Mutating a nanobody against a bacterial nucleotidyl transferase domain protein

The target is a bacterial protein containing a polymerase nucleotidyl transferase domain. Its binding site combines a cluster of acidic side chains with a largely nonpolar surface formed by strands, loops and a helix.

Target sequence: MDKEKIIKILRDNRPLLARHHVRSLSVFGSVVRGKVGPSSDIDVLVEFEPGAAVGLFEFMRLKRELSELLGMEVDLGTPDALHPALRDDILREAVHVA

Starting nanobody sequence: QVQLQESGGGLVQAGGSLRLSCTVSGRLSSSSTIGWFRQAAGKGREFVAAMLWSLGYTYHTDSVKGRFTISKDSAKNTMYLQMNSLKPEDTAVYYCAHHRSRFEPWIAEQYSNWGQGTQVTVSS

Folding the sequences together gives this model.
């Protein structure tokens, strides 16, 4: 599955993203580098709407639902959950998808 | 299932060096992180360093930055922790561990697979 197909699937499912208070999604890692293989996870950065109270259960549900949509395991997190030393490099390579 | 085995611990004088190895068996995902933690007697496990396996990005806790270097040999599925300028406060059991995520690699509770540990003792 390539970057363009992932973007299309996520865009076709914006109501799901809105239901989870998602302001934006981006992809990075092997998807952006064109190295998706059988053991690949889809690396996804999420930002939620300001003031949204997204707890652990809703976060895990979003992760599971995204994995089901893409047919691949999704590694989901916010930018501040990345180590500060690596955050800039990852944000520079990330591609906005929805 | 991912399994990990540490080796290379031992006794060394302050200012000396050791290189720890972590051999990984099983299948890693593209989001896998392999981390080093340490546990001094009577204390909890603290984060030392980690590598985002597929991307090769590395990072270290502040107290070891500049002294410890993490690297890998992909052909051998082995991660190394080169420890230089060792201090008595570096004395601990060192563990390598696997976390199937790039996020929050400094949190020991997120890691699902752990090695048995290797003792590092630094005498003054």
């Amino acid at each position: 599955m390539d970057k363009e197909k992932i973007i299309k699937i996520l865009r076709d499912n914006r109501p799901l993203l809105a239901r989870h208070h998602v302001r934006s999604l981006s992809v990075f890692g092997s998807v952006v580098r064109g190295k998706v293989g059988p053991s690949s996870d889809i690396d996804v950065l999420v930002e939620f709407e300001p003031g949204a109270a997204v707890g652990l259960f809703e976060f895990m549900r979003l992760k599971r639902e995204l994995s089901e949509l893409l047919g691949m395991e999704v590694d989901l997190g916010t930018p501040d959950a990345l180590h500060p030393a690596l955050r800039d490099d990852i944000l520079r390579e990330a591609v906005h998808v929805a | 299932q991912v399994q990990l085995q540490e080796s290379g611990g031992g006794l060394v004088q302050a200012g000396g060096s050791l290189r720890l190895s972590c051999t990984v068996s099983g299948r890693l995902s593209s989001s896998s992180t392999i981390g080093w933690f340490r546990q001094a007697a009577g204390k909890g496990r603290e984060f030392v360093a980690a590598m985002l396996w597929s991307l090769g990005y590395t990072y270290h806790t502040d107290s070891v930055k500049g002294r410890f270097t993490i690297s890998k040999d992909s052909a051998k599925n082995t991660m190394y922790l080169q420890m230089n300028s060792l201090k008595p406060e570096d004395t601990a059991v060192y563990y390598c561990a696997h976390h199937r995520s790039r996020f929050e690699p400094w949190i020991a509770e997120q890691y699902s697979n752990w090695g048995q540990g290797t003792q590092v003792t630094v005498s003054s």

Every verdict on binding comes from a predicted score for the interface, and neither structures nor outcomes are measured. Residues are numbered sequentially along each chain, without an antibody numbering scheme.

At the start, the binder's CDR1 loop meets target S39, D41 and D75, and CDR2 lies against target H83 and L86. CDR3 runs from the target's acidic D41, D43 and D75 to the surface around F28, L76 and L82. Each round mutates the best binder so far, called the parent.

1. The round combines S to D at position 54, R to K at position 102 and A to V at position 108. The result is a predicted gain and becomes the parent. In CDR3, K102 does what arginine did, lying against target F28 and D43, forming a salt bridge with D43 and making a backbone hydrogen bond to D75. In CDR2, D54 brings a like charge near target D43, while its neighbor L55 gains contact with target G29. Position 108 has no lasting contact before or after. These contacts do not clearly explain the gain, and no single mutation can be credited.

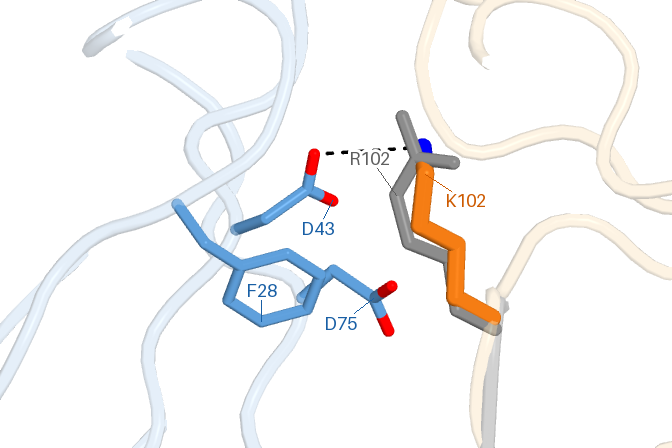
R to K at position 102, with the old side chain gray, the new one orange and target F28, D43 and D75 blue. These views use one predicted model apiece and draw its polar contacts as dashes; the text follows the consensus of the predictions, so the two can differ.

2. F to N at position 103 is strongly disfavored by the calculation. The parent's phenylalanine, in CDR3, nestles among target F28, L45, D75, L76, G77, A81 and L82, whereas the mutant cannot be placed reliably on the target. A short polar amide is probably a poor match for this broad, mostly hydrophobic pocket.

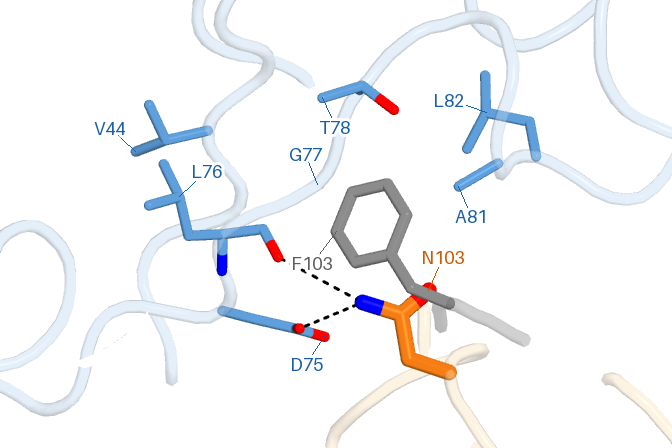
F to N at position 103, with target residues including V44, L76, G77 and L82.

3. Together, S to D at position 30, S to K at position 31 and F to S at position 103 bring a large predicted loss. In the parent, both CDR1 serines hydrogen-bond to target D41, one to its backbone, and F103 fills the pocket. No dependable complex emerges for the mutant. Emptying the pocket could suffice, judging by round 2, but the effects cannot be separated.

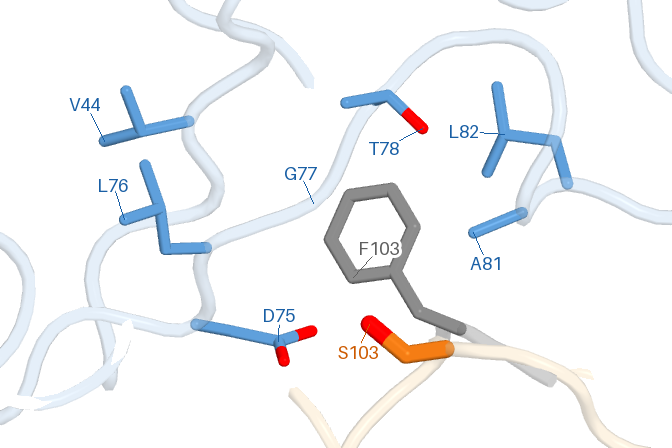
F to S at position 103, overlaid on the parent's pose near target L76, G77, A81 and L82.

4. F to Y at position 103 is predicted to be tolerated, scoring about level with the parent, which is retained. Tyrosine keeps the ring's pocket contacts and adds a hydrogen bond to the backbone of target V44. The cost of stripping water from its hydroxyl may cancel the value of that bond.

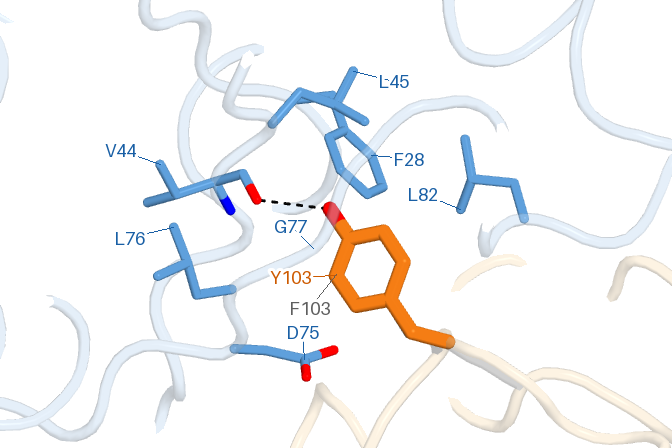
F to Y at position 103 among target residues including F28, V44, L45 and L82.

5. R to Y at position 100 scores below the parent. The CDR3 arginine forms a salt bridge with target D41, while tyrosine finds no lasting partner. A positive charge appears useful beside this acidic part of the site.

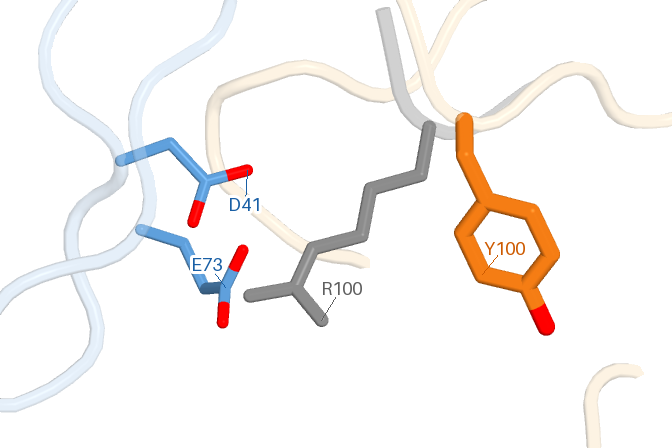
R to Y at position 100, with target D41 and E73.

6. The pairing of S to H at position 31 with W to I at position 106 is predicted to be very damaging. Binder S31 sat against target D41 and D75, and W106 covered target A81, L82 and H83. Now the nanobody shifts, H31 only grazes target L86, and I106 makes no stable contact. Binder S29 and S30 lose their hydrogen bonds to target D41, while CDR2 finds new contacts at target H83 and P84. Either mutation could drive the rearrangement.

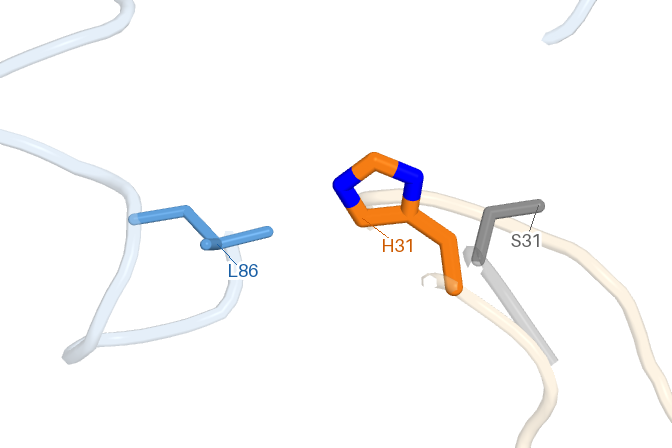
S to H at position 31 near target L86, with the parent overlaid on the new pose.

7. S to N at position 31, made alone, scores far below the parent. Serine fits against target D41 and D75 and hydrogen-bonds to D41, but with asparagine the calculation finds no convincing binding mode. Since asparagine can also form hydrogen bonds, the likely problem is its greater size or different geometry.

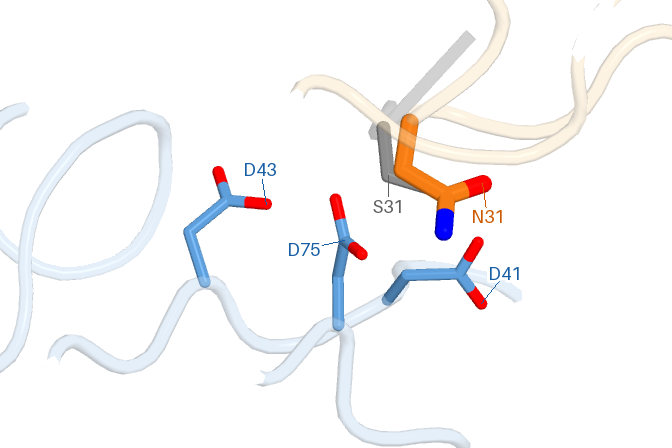
S to N at position 31 beside target D41, D43 and D75.

8. S to R at position 31, R to Y at position 100 and F to M at position 103 are strongly disfavored as a set. They replace the serine and the salt-bridging arginine at target D41, along with the ring in the pocket, and the resulting model is too uncertain to interpret. Rounds 5 and 7 already implicate positions 100 and 31, so this says little about methionine itself.

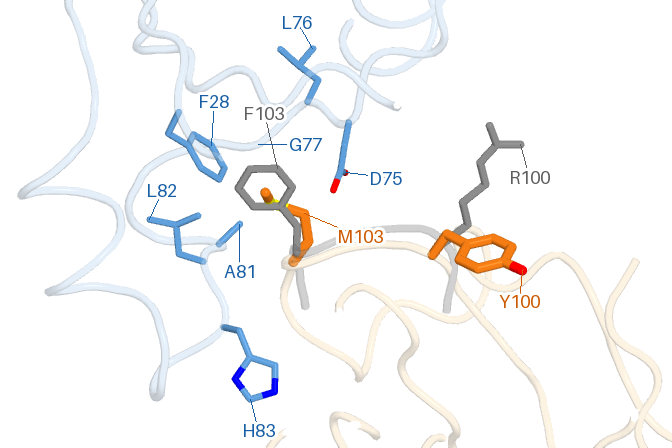
F to M at position 103 and R to Y at position 100, with target residues including F28, D75, L76 and L82.

9. Combining S to D at position 29 with Y to K at position 57 is predicted to be very harmful. In the parent, S29 hydrogen-bonds to target D41, and Y57 of CDR2 rests on target helix residues L86, D89 and I90. The mutant has no trustworthy placement. Repulsion from target D41 and poorer packing on the helix are both plausible causes.

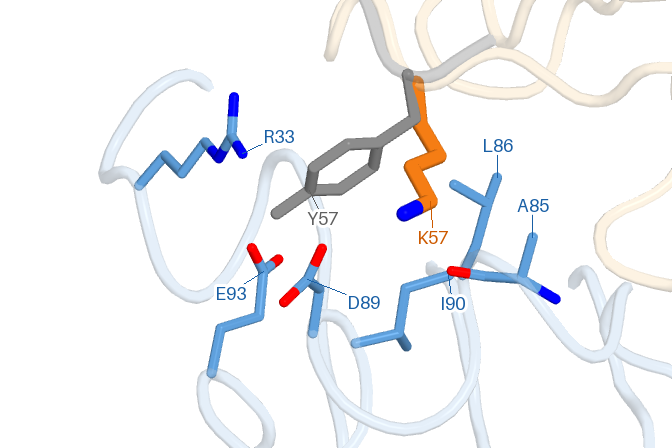
Y to K at position 57, overlaid on the parent's pose near target L86, D89, I90 and E93.

10. I to M at position 34 is predicted to be advantageous and is carried forward. Neither side chain at this CDR1 position makes a persistent target contact. Elsewhere, binder R27 gains a hydrogen bond to target S39, binder Y57 gains one to target E93, and binder S31 switches its bond from target D41 to D43. The effect seems indirect, perhaps through internal packing that adjusts the loops.

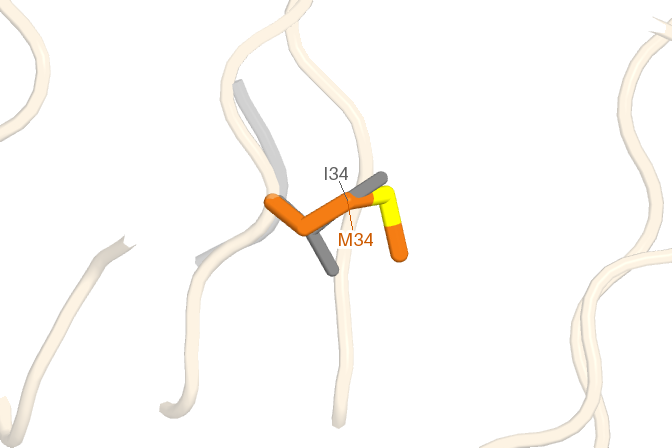
I to M at position 34, with no target residue near enough to be drawn.

11. With F to V at position 103, the predicted loss is large. Phenylalanine spans the pocket from target F28 and L45 to A81 and L82, and the valine mutant yields no reliable complex. Hydrophobicity alone is apparently insufficient when the side chain is short and branched.

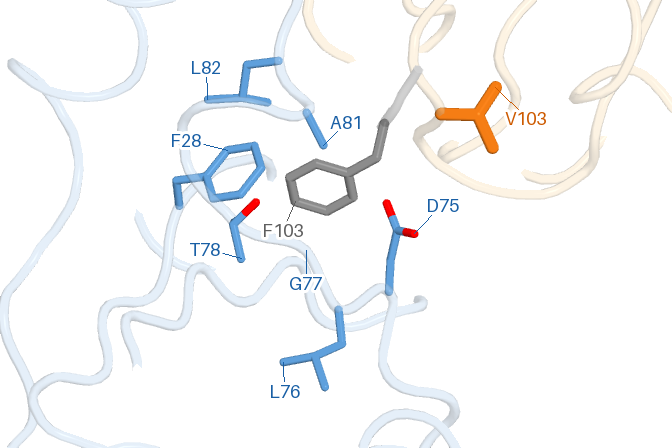
F to V at position 103, overlaid on the parent's pose near target F28, L76, A81 and L82.

12. The calculation strongly disfavors S to P at position 31. The parent's serine touches target D41 and D75 and hydrogen-bonds to D43, while the mutant's position on the target is unresolved. Proline has no hydroxyl or backbone NH to offer these acids, and it may also distort the loop.

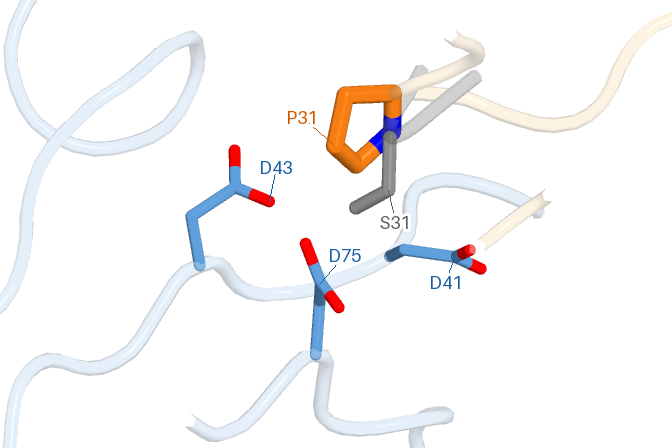
S to P at position 31, overlaid on the parent's pose beside target D41, D43 and D75.

13. A variant with S to N at position 31, Y to W at position 57 and S to D at position 101 scores far below the parent. The original residues hydrogen-bond to target D43, E93 and D75, respectively, and the new contacts cannot be established. N31 was already predicted to be damaging alone, and D101 would plausibly repel target D75. The part played by W57 is unknown.

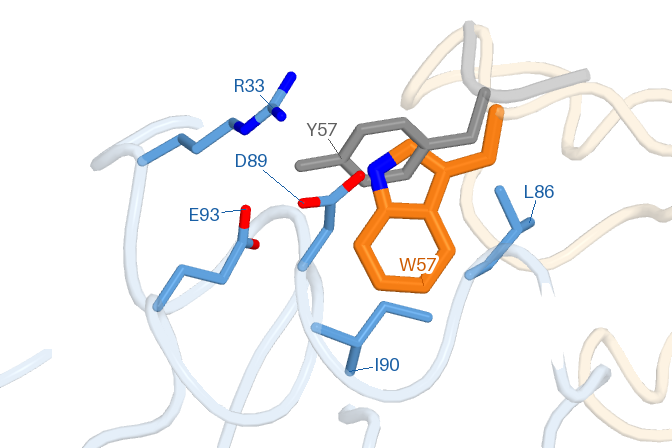
Y to W at position 57, overlaid on the parent's pose near target R33, L86, D89, I90 and E93.

14. K to L at position 102 is predicted to be harmful. Leucine preserves the packing against target F28 and D43 and the backbone hydrogen bond to D75, but cannot form the salt bridge with D43. The missing charge probably explains the loss, which occurs even though binder D54 no longer sits close to that same acid.

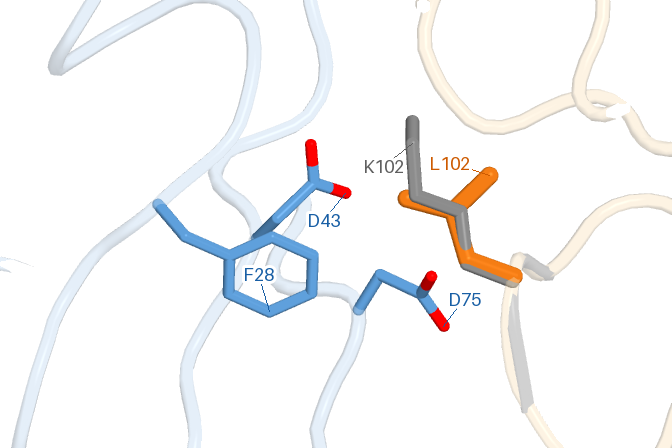
K to L at position 102, with target F28, D43 and D75.

15. K to N at position 102 and W to M at position 106 together give a predicted loss. N102 keeps the backbone bond to target D75, but leaves F28 and trades the salt bridge with D43 for a hydrogen bond. Where tryptophan covered target A81, L82, H83 and P84, methionine reaches only H83. New contacts elsewhere, including binder L55 on target F28 and binder P105 on target H83, apparently do not compensate.

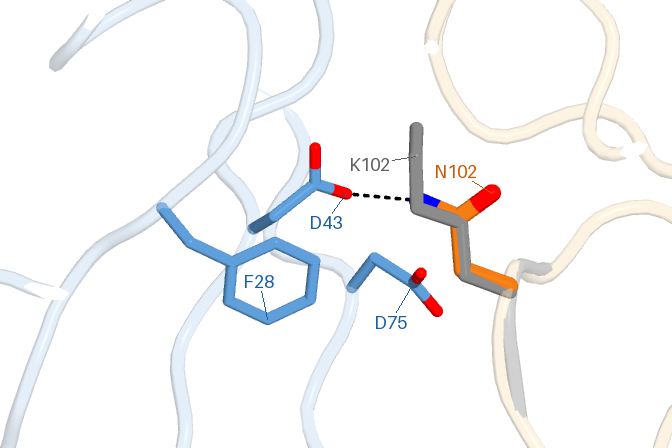
K to N at position 102, with target F28, D43 and D75.

16. The combination of S to N at position 29, D to E at position 54 and Y to L at position 57 is disfavored by the calculation. N29 still hydrogen-bonds to target D41, and E54 touches target S30 while remaining near the like charge of D43. L57 keeps target L86 and I90 but loses D89 and the bond to E93. Binder R27 also loses its bond to target S39, and binder S31 switches back from target D43 to D41. Reduced contact with the helix is one possible cause.

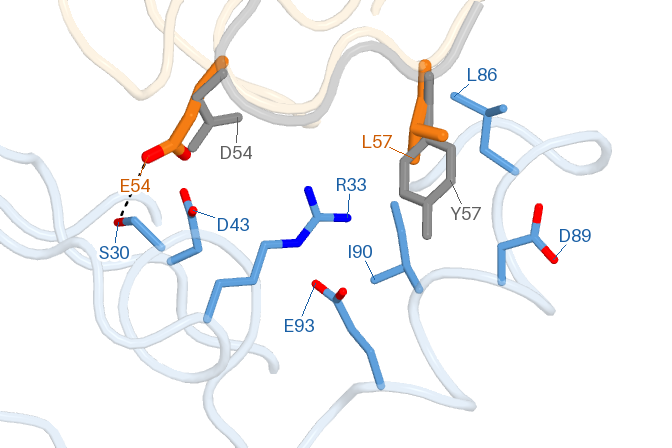
Y to L at position 57 and D to E at position 54, with target residues including S30, D43, L86, I90 and E93.

17. F to R at position 103 is predicted to be severely damaging. No credible arrangement replaces the parent's packing around target F28, L45, L76 and L82. Arginine has ample length, but burying its charge among these residues is likely to be costly.

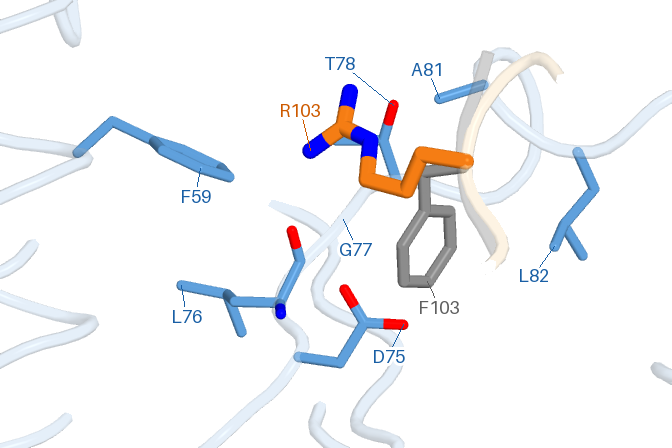
F to R at position 103, overlaid on the parent's pose near target F59, D75, L76 and L82.

18. S to M at position 29 with P to S at position 105 produces a large predicted gain, and this variant becomes the parent. M29 exchanges a hydrogen bond to target D41 for packing against S39 and D41. P105 only brushed target A81 and H83, and S105 has no lasting contact. Binder R27 now lies against target S39, binder S30 regains a backbone-to-backbone hydrogen bond with it, and binder S31 bonds to target D41 instead of D43. A better-seated CDR1, a less constrained CDR3 or both could be responsible.

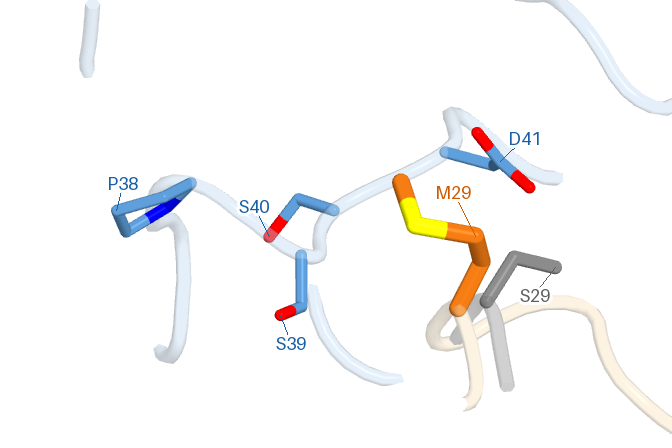
S to M at position 29 beside target P38, S39, S40 and D41.

19. Y to G at position 57, F to M at position 103 and E to Y at position 104 are together predicted to be harmless, scoring about the same as the parent, which stays. M103 retains the pocket contacts except target L45, suggesting that a long nonpolar chain can stand in for the ring. Y104 keeps glutamate's packing and backbone-to-backbone bond with target A81. G57 gives up nearly all contact with the helix, and the contacts do not explain why no net loss follows.

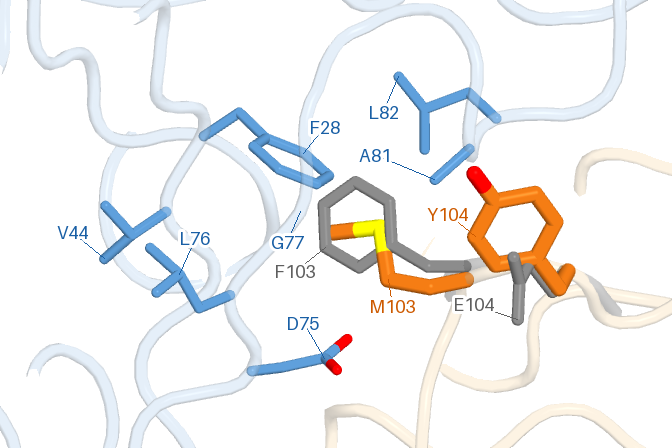
F to M at position 103 and E to Y at position 104, with target residues including F28, L76, A81 and L82.

The best design overall comes from round 18 and scores far above the start, with a confidently predicted interface. It carries D54, K102 and V108 from round 1, M34 from round 10, and M29 and S105 from round 18.

Final nanobody sequence: QVQLQESGGGLVQAGGSLRLSCTVSGRLMSSSTMGWFRQAAGKGREFVAAMLWDLGYTYHTDSVKGRFTISKDSAKNTMYLQMNSLKPEDTAVYYCAHHRSKFESWIVEQYSNWGQGTQVTVSS

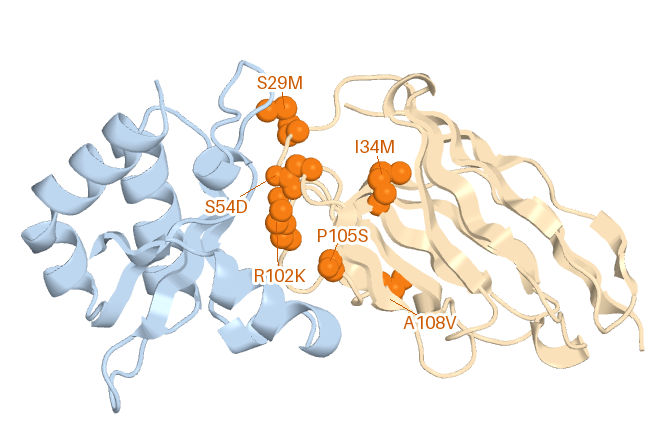
The final complex, with the target pale blue, the binder pale orange and side chains that differ from the start as orange spheres.

The predictions favor a binder that fills the target's hydrophobic pocket while complementing its acidic cluster. Binder position 103 calls for a large, uncharged, mostly nonpolar side chain: F or Y, or M in the setting of round 19. Short or charged replacements are strongly disfavored. Positive residues at binder positions 100 and 102 are favored opposite target D41 and D43, and a small serine is preferred at position 31, where every variant carrying a replacement shows a large predicted loss.

Around this core, the predictions favor M34 and the pairing of M29 with S105. They also support keeping binder W106 over target A81 to H83, although it is only ever changed alongside another mutation. Binder Y57 covers the target helix but is dispensable in at least one combination. The changes to avoid, by these calculations, are enlarging or rigidifying position 31, removing the positive charge at 100 or 102, and leaving the pocket at 103 underfilled or occupied by a charge.